The target is an SMI1/KNR4 family protein, and the sequence used here may be one domain of it.

Target sequence: MSELEILESAPKDATHYFLVPNGSGEPYYVLEKEKKFYWFHGQDEITKPHILSWIKSIESLKEVKAESQEI

Starting binder sequence: PNYFDGPDKDGFTEEDRQAIISIVEEAVRKGLSDRELQRRIRRKLARIKRRLVKKVPKKDSKKYERIKNKALVWYLDAIALFEELKNQ

Everything said below about how the two proteins fit together, and how well they bind, is computed from modelled complexes, not measured.

### Trial 1: Gln38Phe and Asp77Gln

The starting design is the current lead, and two mutations are made in it: Gln38Phe in the binder's second helix and Asp77Gln in its third. Gln38Phe with Asp77Gln: a worse binder, by prediction. The first mutation replaces a polar side chain with a large aromatic one, and the second removes a negative charge. The model finds no reliable placement on the target before or after the change, so there are no contacts to explain the result. The starting design remains the lead.

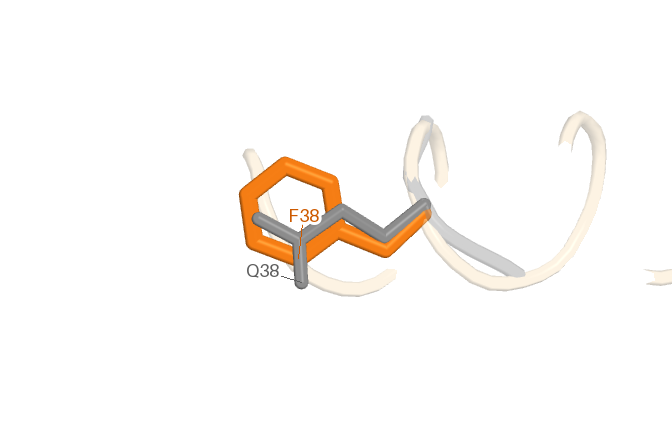
Close-up of Gln38Phe, the old binder laid onto the new pose, with the old side chain gray and the new one orange; target residues would be blue, but none is close enough to be drawn. Dashes in these pictures mark polar contacts in a single prediction; the text follows the consensus of the predictions, so the two can differ.

### Trial 2: Asp5Glu and Leu72Gln

This trial pairs Asp5Glu, in the loop near the start of the binder, with Leu72Gln in the third helix. It is a pair whose predicted consequences for binding are reported here: binding worsens. Asp5Glu keeps the negative charge and lengthens the side chain, while Leu72Gln puts a polar group where a greasy one was. Neither the lead nor the variant has a dependable modelled pose, so the contacts cannot say which mutation matters. The starting design stays in place.

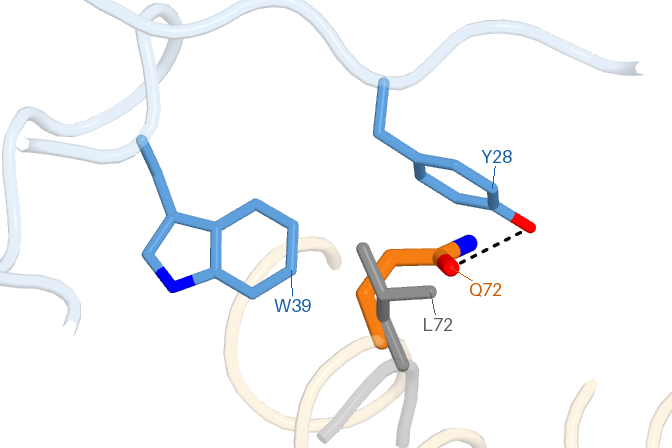
Close-up of Leu72Gln, with Tyr28 and Trp39 of the target.

### Trial 3: Pro1Gln and Glu65Tyr

Pro1Gln changes the first residue of the binder, and Glu65Tyr changes a residue on the third helix. Predicted affinity of the binder for the target following Pro1Gln and Glu65Tyr, with the current lead as reference, increases greatly. The model now places the binder with confidence. Tyr65 lies against the target's His41, whereas Gln1 makes no lasting contact. A plausible reason is that an aromatic ring suits the surface beside His41 better than a charged glutamate does, though the two mutations are not tested apart. Both are carried forward, and this variant becomes the current lead.

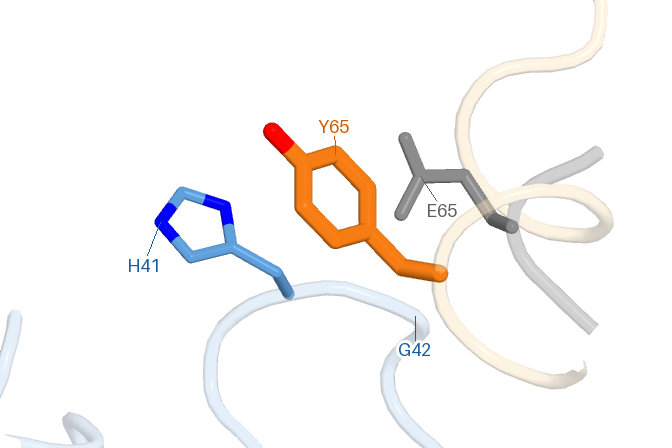
Close-up of Glu65Tyr, with His41 and Gly42 of the target.

### Trial 4: Tyr3Glu and Arg66Lys

Tyr3Glu alters the binder's opening loop, and Arg66Lys alters the third helix. Tyr3Glu with Arg66Lys: a worse binder, by prediction. In the lead, Tyr3 only grazes the target's Lys48, and Glu3 loses even that. Arg66 hydrogen-bonds to the backbone of Gly42 and touches Asp44; Lys66 keeps only a contact with Gly42. The whole pose also shifts, costing the binder's Asn2 and Asn69 their hydrogen bonds to Lys48 and Asp44, while binder Lys68 gains contacts with Glu26 and Tyr28. The likeliest reading is that the new contacts do not repay the lost hydrogen bonds. Neither mutation is kept.

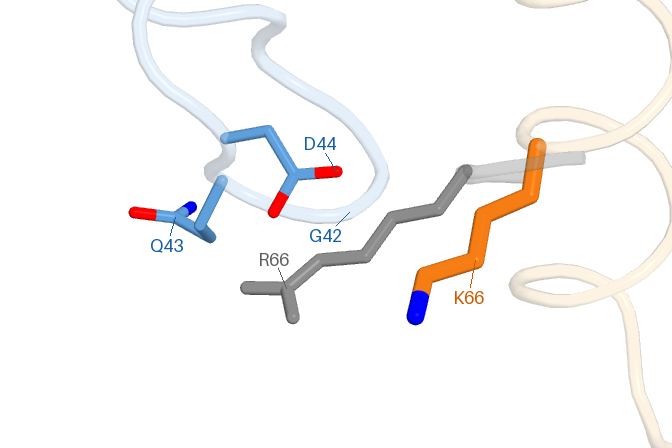
Close-up of Arg66Lys, with Gly42, Gln43 and Asp44 of the target.

### Trial 5: Arg35Ser and Leu76Phe

Arg35Ser sits in the second helix and Leu76Phe in the third. It is a pair whose predicted consequences for binding are reported here: binding worsens, and by a wide margin. Residue 35 has no lasting contact with the target in either version. Leu76 rests on the target's Ile51 and Trp54, and Phe76 touches both of these plus Phe18, Val20 and Tyr28. Elsewhere, binder residues Lys62 and Arg66 let go of Gly42. A side chain that touches more of the target in a worse design is a puzzle the contacts do not resolve. The lead is unchanged.

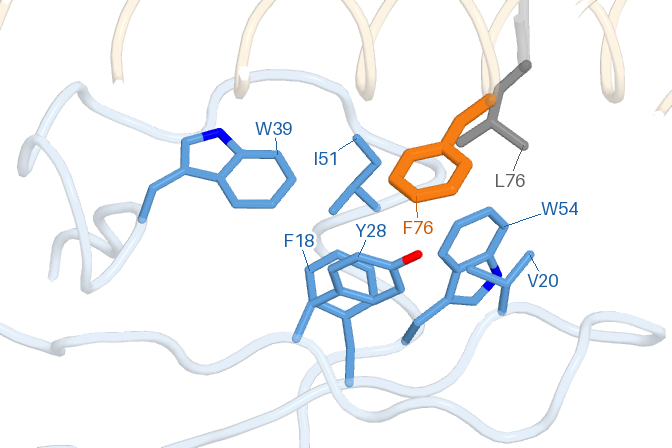
Close-up of Leu76Phe, with Phe18, Val20, Tyr28, Trp39, Ile51 and Trp54 of the target.

### Trial 6: Asp5Ala and Arg66Tyr

Asp5Ala returns to the opening loop, and Arg66Tyr to the third helix. Predicted affinity of the binder for the target following Asp5Ala and Arg66Tyr, with the current lead as reference, decreases. Asp5 forms a salt bridge with the target's Lys48, which the uncharged Ala5 cannot do. Arg66 gives up its hydrogen bond to the Gly42 backbone and its contact with Asp44, and Tyr66 finds no steady partner. The pose shifts too, so the loss cannot be pinned on either mutation, but missing charge and hydrogen bonding probably contribute. Asp5 and Arg66 stay in the lead.

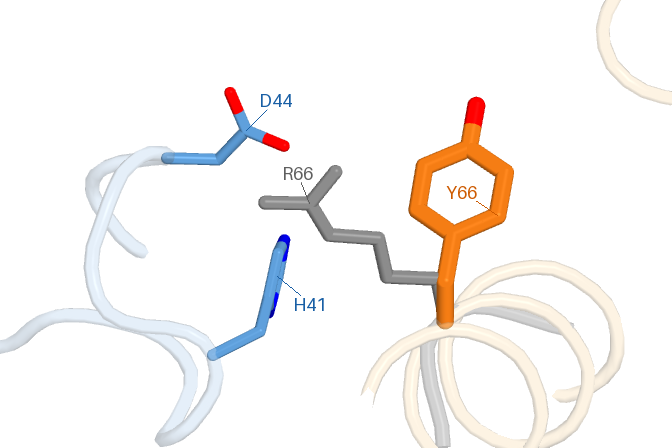
Close-up of Arg66Tyr, the old binder laid onto the new pose, with His41 and Asp44 of the target.

### Trial 7: Tyr65Arg and Leu76Phe

Both mutations here lie on the third helix: Tyr65Arg and, once more, Leu76Phe. Tyr65Arg with Leu76Phe: a much worse binder, by prediction. In the lead, Tyr65 covers the target's His41 and Leu76 rests on Ile51 and Trp54. With both replaced, the model no longer settles on a trustworthy pose, so no new contacts can be read. Swapping an aromatic ring for a positive charge beside His41 may be part of the cause, but Leu76Phe is changed at the same time. The lead stands.

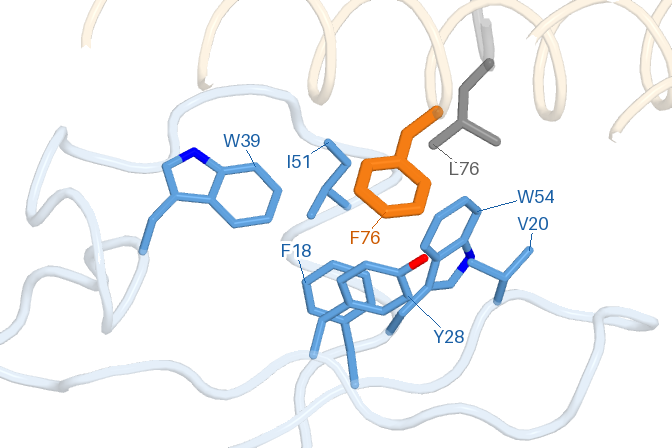
Close-up of Leu76Phe, with Phe18, Val20, Tyr28, Trp39, Ile51 and Trp54 of the target.

### Trial 8: Glu25Leu and Tyr65Arg

Glu25Leu, in the first helix, now accompanies Tyr65Arg. It is a pair whose predicted consequences for binding are reported here: binding worsens greatly. Glu25 has no lasting contact with the target in the lead, while Tyr65 covers His41. The variant again lacks a reliable placement. Tyr65Arg has now failed beside two different partners, which fits the idea that this spot prefers an aromatic ring to a charge, without proving it. Glu25 and Tyr65 are retained.

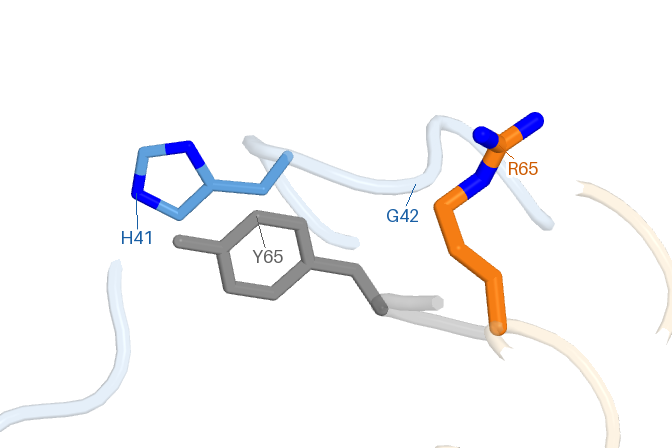
Close-up of Tyr65Arg, with His41 and Gly42 of the target.

### Trial 9: Arg66Leu and Leu72Phe

Arg66Leu and Leu72Phe both fall on the third helix. Predicted affinity of the binder for the target following Arg66Leu and Leu72Phe, with the current lead as reference, decreases sharply. Arg66 hydrogen-bonds to the Gly42 backbone, which a leucine side chain cannot do. Leu72 nestles among three aromatic residues of the target, Phe18, Tyr28 and Trp39. Phe72 is also greasy but larger, and may be too bulky there. With no dependable pose for the variant, this remains a guess. The lead keeps Arg66 and Leu72.

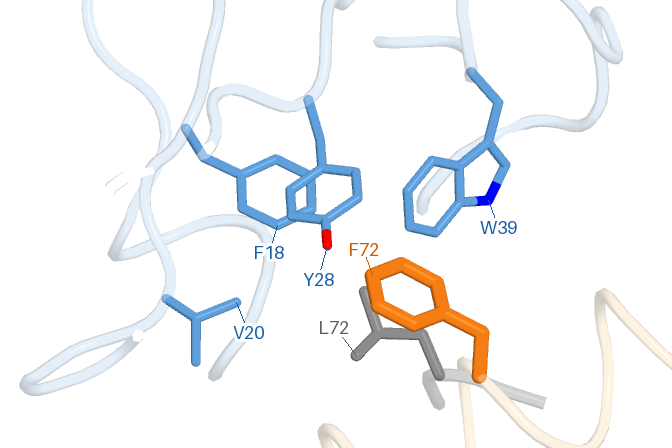
Close-up of Leu72Phe, with Phe18, Val20, Tyr28 and Trp39 of the target.

### Trial 10: Tyr65Lys and Asn69Gln

Tyr65Lys and Asn69Gln lie one helical turn apart on the third helix. Tyr65Lys with Asn69Gln: a much worse binder, by prediction. Lys65 loses the contact with the target's His41. Asn69 touches Trp39 and hydrogen-bonds to both Asp44 and the backbone of His41; Gln69, one carbon longer, merely brushes Trp39. The pose shifts, Lys62 and Arg66 leave Gly42, and new contacts from binder Tyr3 to His50 and Asp34 to Asn22 do not compensate. Asparagine's shorter reach probably suits this spot better, even though glutamine carries the same polar group. The lead is unchanged.

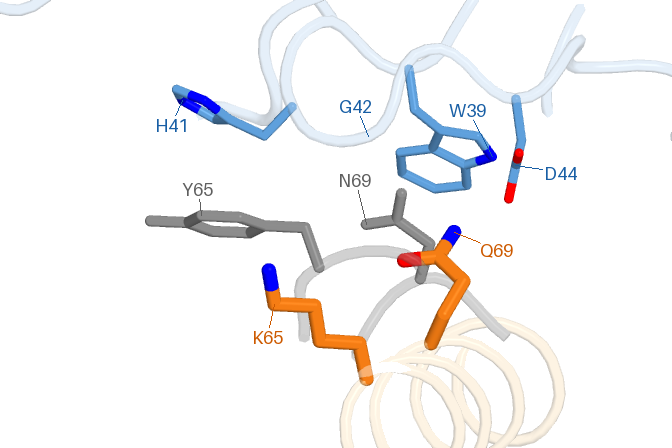
Close-up of Asn69Gln and Tyr65Lys, with Trp39, His41, Gly42 and Asp44 of the target.

### Trial 11: Lys62Leu and Asp77Trp

These mutations sit toward opposite ends of the third helix: Lys62Leu and Asp77Trp. It is a pair whose predicted consequences for binding are reported here: binding worsens greatly. Lys62 lies along the target's Gly42 and Gln43, and Asp77 forms a salt bridge with Lys48. Trp77 has no charge with which to hold Lys48, a likely cost. The variant has no trustworthy pose, so the share due to Lys62Leu is unknown. Both original residues stay.

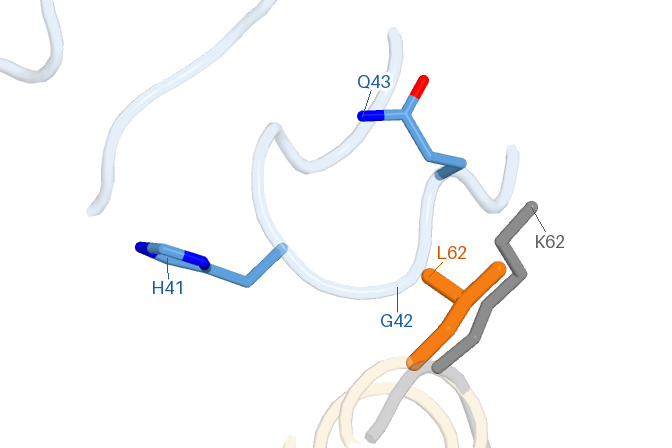
Close-up of Lys62Leu, the variant laid onto the earlier design's pose, with His41, Gly42 and Gln43 of the target.

### Trial 12: Asp5Phe and Asp77Gln

Asp5Phe and Asp77Gln alter two acidic residues that are far apart in sequence. Predicted affinity of the binder for the target following Asp5Phe and Asp77Gln, with the current lead as reference, decreases sharply. In the lead, both aspartates form salt bridges with the same target residue, Lys48. Neither replacement carries a charge, so both salt bridges are forfeited, which probably weakens the hold on Lys48. The model cannot place the variant reliably. The two aspartates remain in the lead.

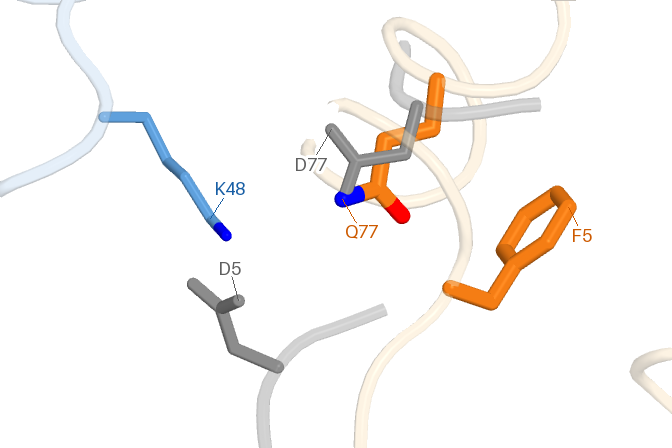
Close-up of Asp77Gln and Asp5Phe, with Lys48 of the target.

### Trial 13: Val73Thr and Leu76Met

Val73Thr and Leu76Met are neighbours on the third helix. Val73Thr with Leu76Met: a better binder, by prediction. Thr73 keeps Val73's contact with the target's Lys48 and adds Ile51. Met76 keeps Ile51 and Trp54 and adds Phe18 and Pro21. Nearby, binder Tyr3 reaches His50, Tyr75 reaches Val20, and Asp77 gains a hydrogen bond to His50. Lys62 and Arg66 lose their contacts with Gly42, so those seem dispensable here. Methionine's flexible chain may adapt to this greasy surface where the rigid ring of Phe76 did not. Both mutations are carried forward in a new current lead.

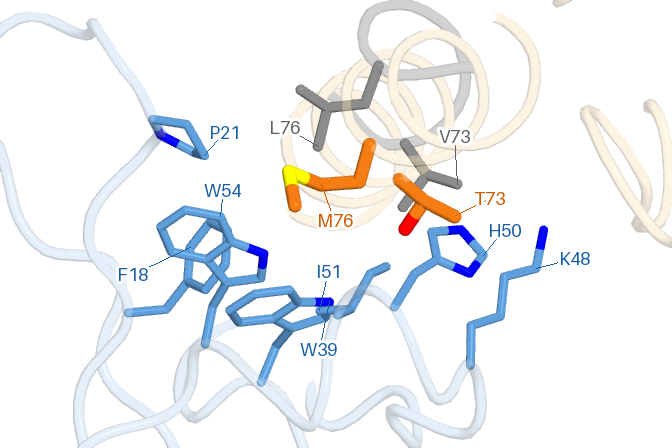
Close-up of Leu76Met and Val73Thr, with Phe18, Pro21, Trp39, Lys48, His50, Ile51 and Trp54 of the target.

### Trial 14: Asn69Met and Leu72Tyr

Asn69Met and Leu72Tyr change two more third-helix residues. It is a pair whose predicted consequences for binding are reported here: binding worsens greatly. Asn69 hydrogen-bonds to the target's Asp44 and to the backbone of His41, and Met69 is poorly equipped to replace those bonds. Leu72 fills the space between Phe18, Tyr28 and Trp39, where Tyr72 brings a larger ring and a polar hydroxyl. Either change could be harmful, and the variant has no reliable pose to separate them. Asn69 and Leu72 are kept.

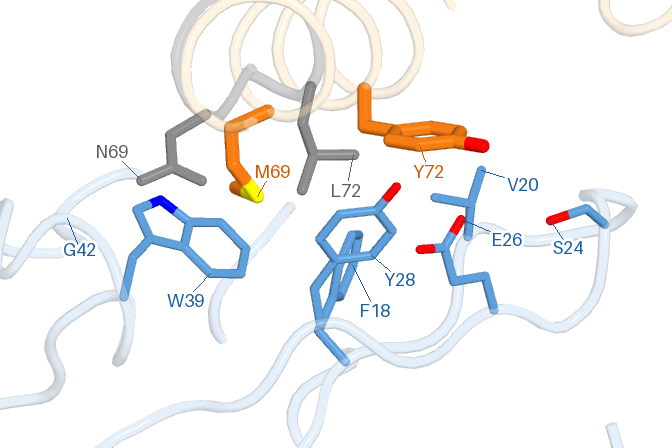
Close-up of Leu72Tyr and Asn69Met, with Phe18, Val20, Ser24, Glu26, Tyr28, Trp39 and Gly42 of the target.

### Trial 15: Arg35Gln and Tyr75Arg

Arg35Gln lies in the second helix and Tyr75Arg in the third. Predicted affinity of the binder for the target following Arg35Gln and Tyr75Arg, with the current lead as reference, increases. Arg35 hardly meets the target's Asn22, and Gln35 does not meet the target steadily at all. Tyr75 touches Val20 and hydrogen-bonds to the backbone of Pro21; Arg75 keeps the first contact and loses the second. Met76 also gains Val20. That is a modest exchange, and the contacts do not clearly account for the gain. Gln35 and Arg75 are both carried forward in the new lead.

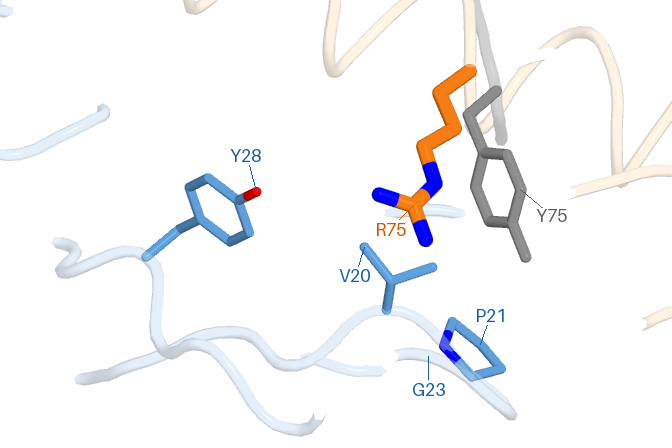
Close-up of Tyr75Arg, with Val20, Pro21, Gly23 and Tyr28 of the target.

### Trial 16: Phe4Trp and Leu72His

Phe4Trp modifies the opening loop, and Leu72His the third helix. Phe4Trp with Leu72His: a much worse binder, by prediction. Phe4 makes only a glancing contact with the target's Lys48, so Leu72 has more to lose: it sits against Phe18, Tyr28 and Trp39. A polar histidine is probably a poor substitute in that greasy setting, though the variant has no dependable pose and Phe4Trp is not tested alone. The lead is not replaced.

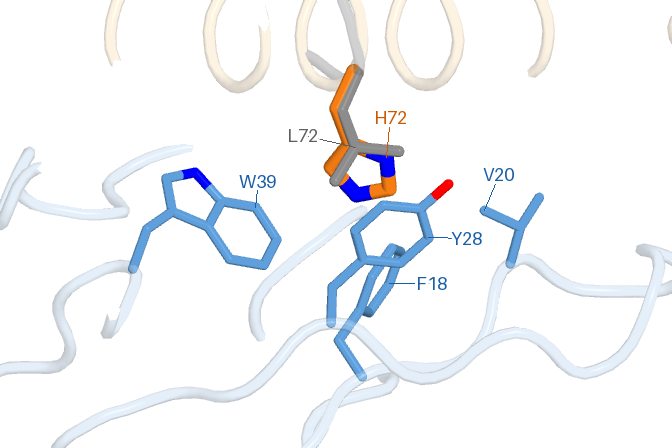
Close-up of Leu72His, the variant laid onto the earlier design's pose, with Phe18, Val20, Tyr28 and Trp39 of the target.

### The overall best

The best design is the one from trial 15, predicted to bind far better than the starting design. It carries Pro1Gln, Arg35Gln, Glu65Tyr, Val73Thr, Tyr75Arg and Leu76Met.

Final binder sequence: QNYFDGPDKDGFTEEDRQAIISIVEEAVRKGLSDQELQRRIRRKLARIKRRLVKKVPKKDSKKYYRIKNKALTWRMDAIALFEELKNQ

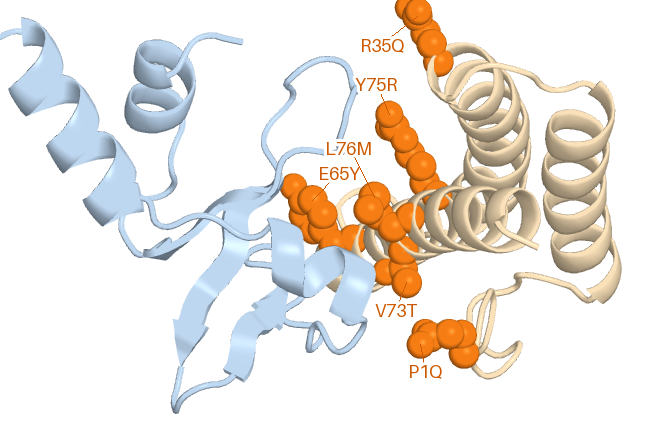
The whole final complex, with the target pale blue, the binder pale orange, and the side chains that differ from the start shown as orange spheres.

### What this target wants from a binder

The predictions favor a third helix that presents a greasy strip flanked by polar and charged contacts. At its center is Leu72, against the target's Phe18, Tyr28 and Trp39. Glutamine, phenylalanine, tyrosine and histidine all accompany losses there, so a medium-sized, nonpolar side chain looks best. Position 76 also faces a greasy patch, including Phe18, Val20 and Ile51. Flexible methionine appears in a winning pair, while phenylalanine appears in two losing ones.

Position 65 favors tyrosine beside His41 and Gly42; arginine and lysine there come only with losses. Asn69 suits its place by touching Trp39 and hydrogen-bonding to the His41 backbone, and neither glutamine nor methionine appears in a successful variant.

Lys48 calls for negative charge. Asp5 and Asp77 both form salt bridges with it in the final model, and every trial that removes either charge is predicted to lose. Asp77 also hydrogen-bonds to His50. Around this core, Thr73 touches Lys48 and Ile51, Arg75 touches Val20, and Gln38 hydrogen-bonds to the Pro21 backbone.

Position 66 is less clear: lysine, tyrosine and leucine all come with losses, yet the best design does without Arg66's earlier hold on Gly42. The advice, then, is to keep the greasy center and the two aspartates, and to avoid bulky or polar replacements at Leu72 and positive charge at Tyr65. Because every trial changes two residues at once, these are preferences inferred from pairs, not proven effects of single mutations.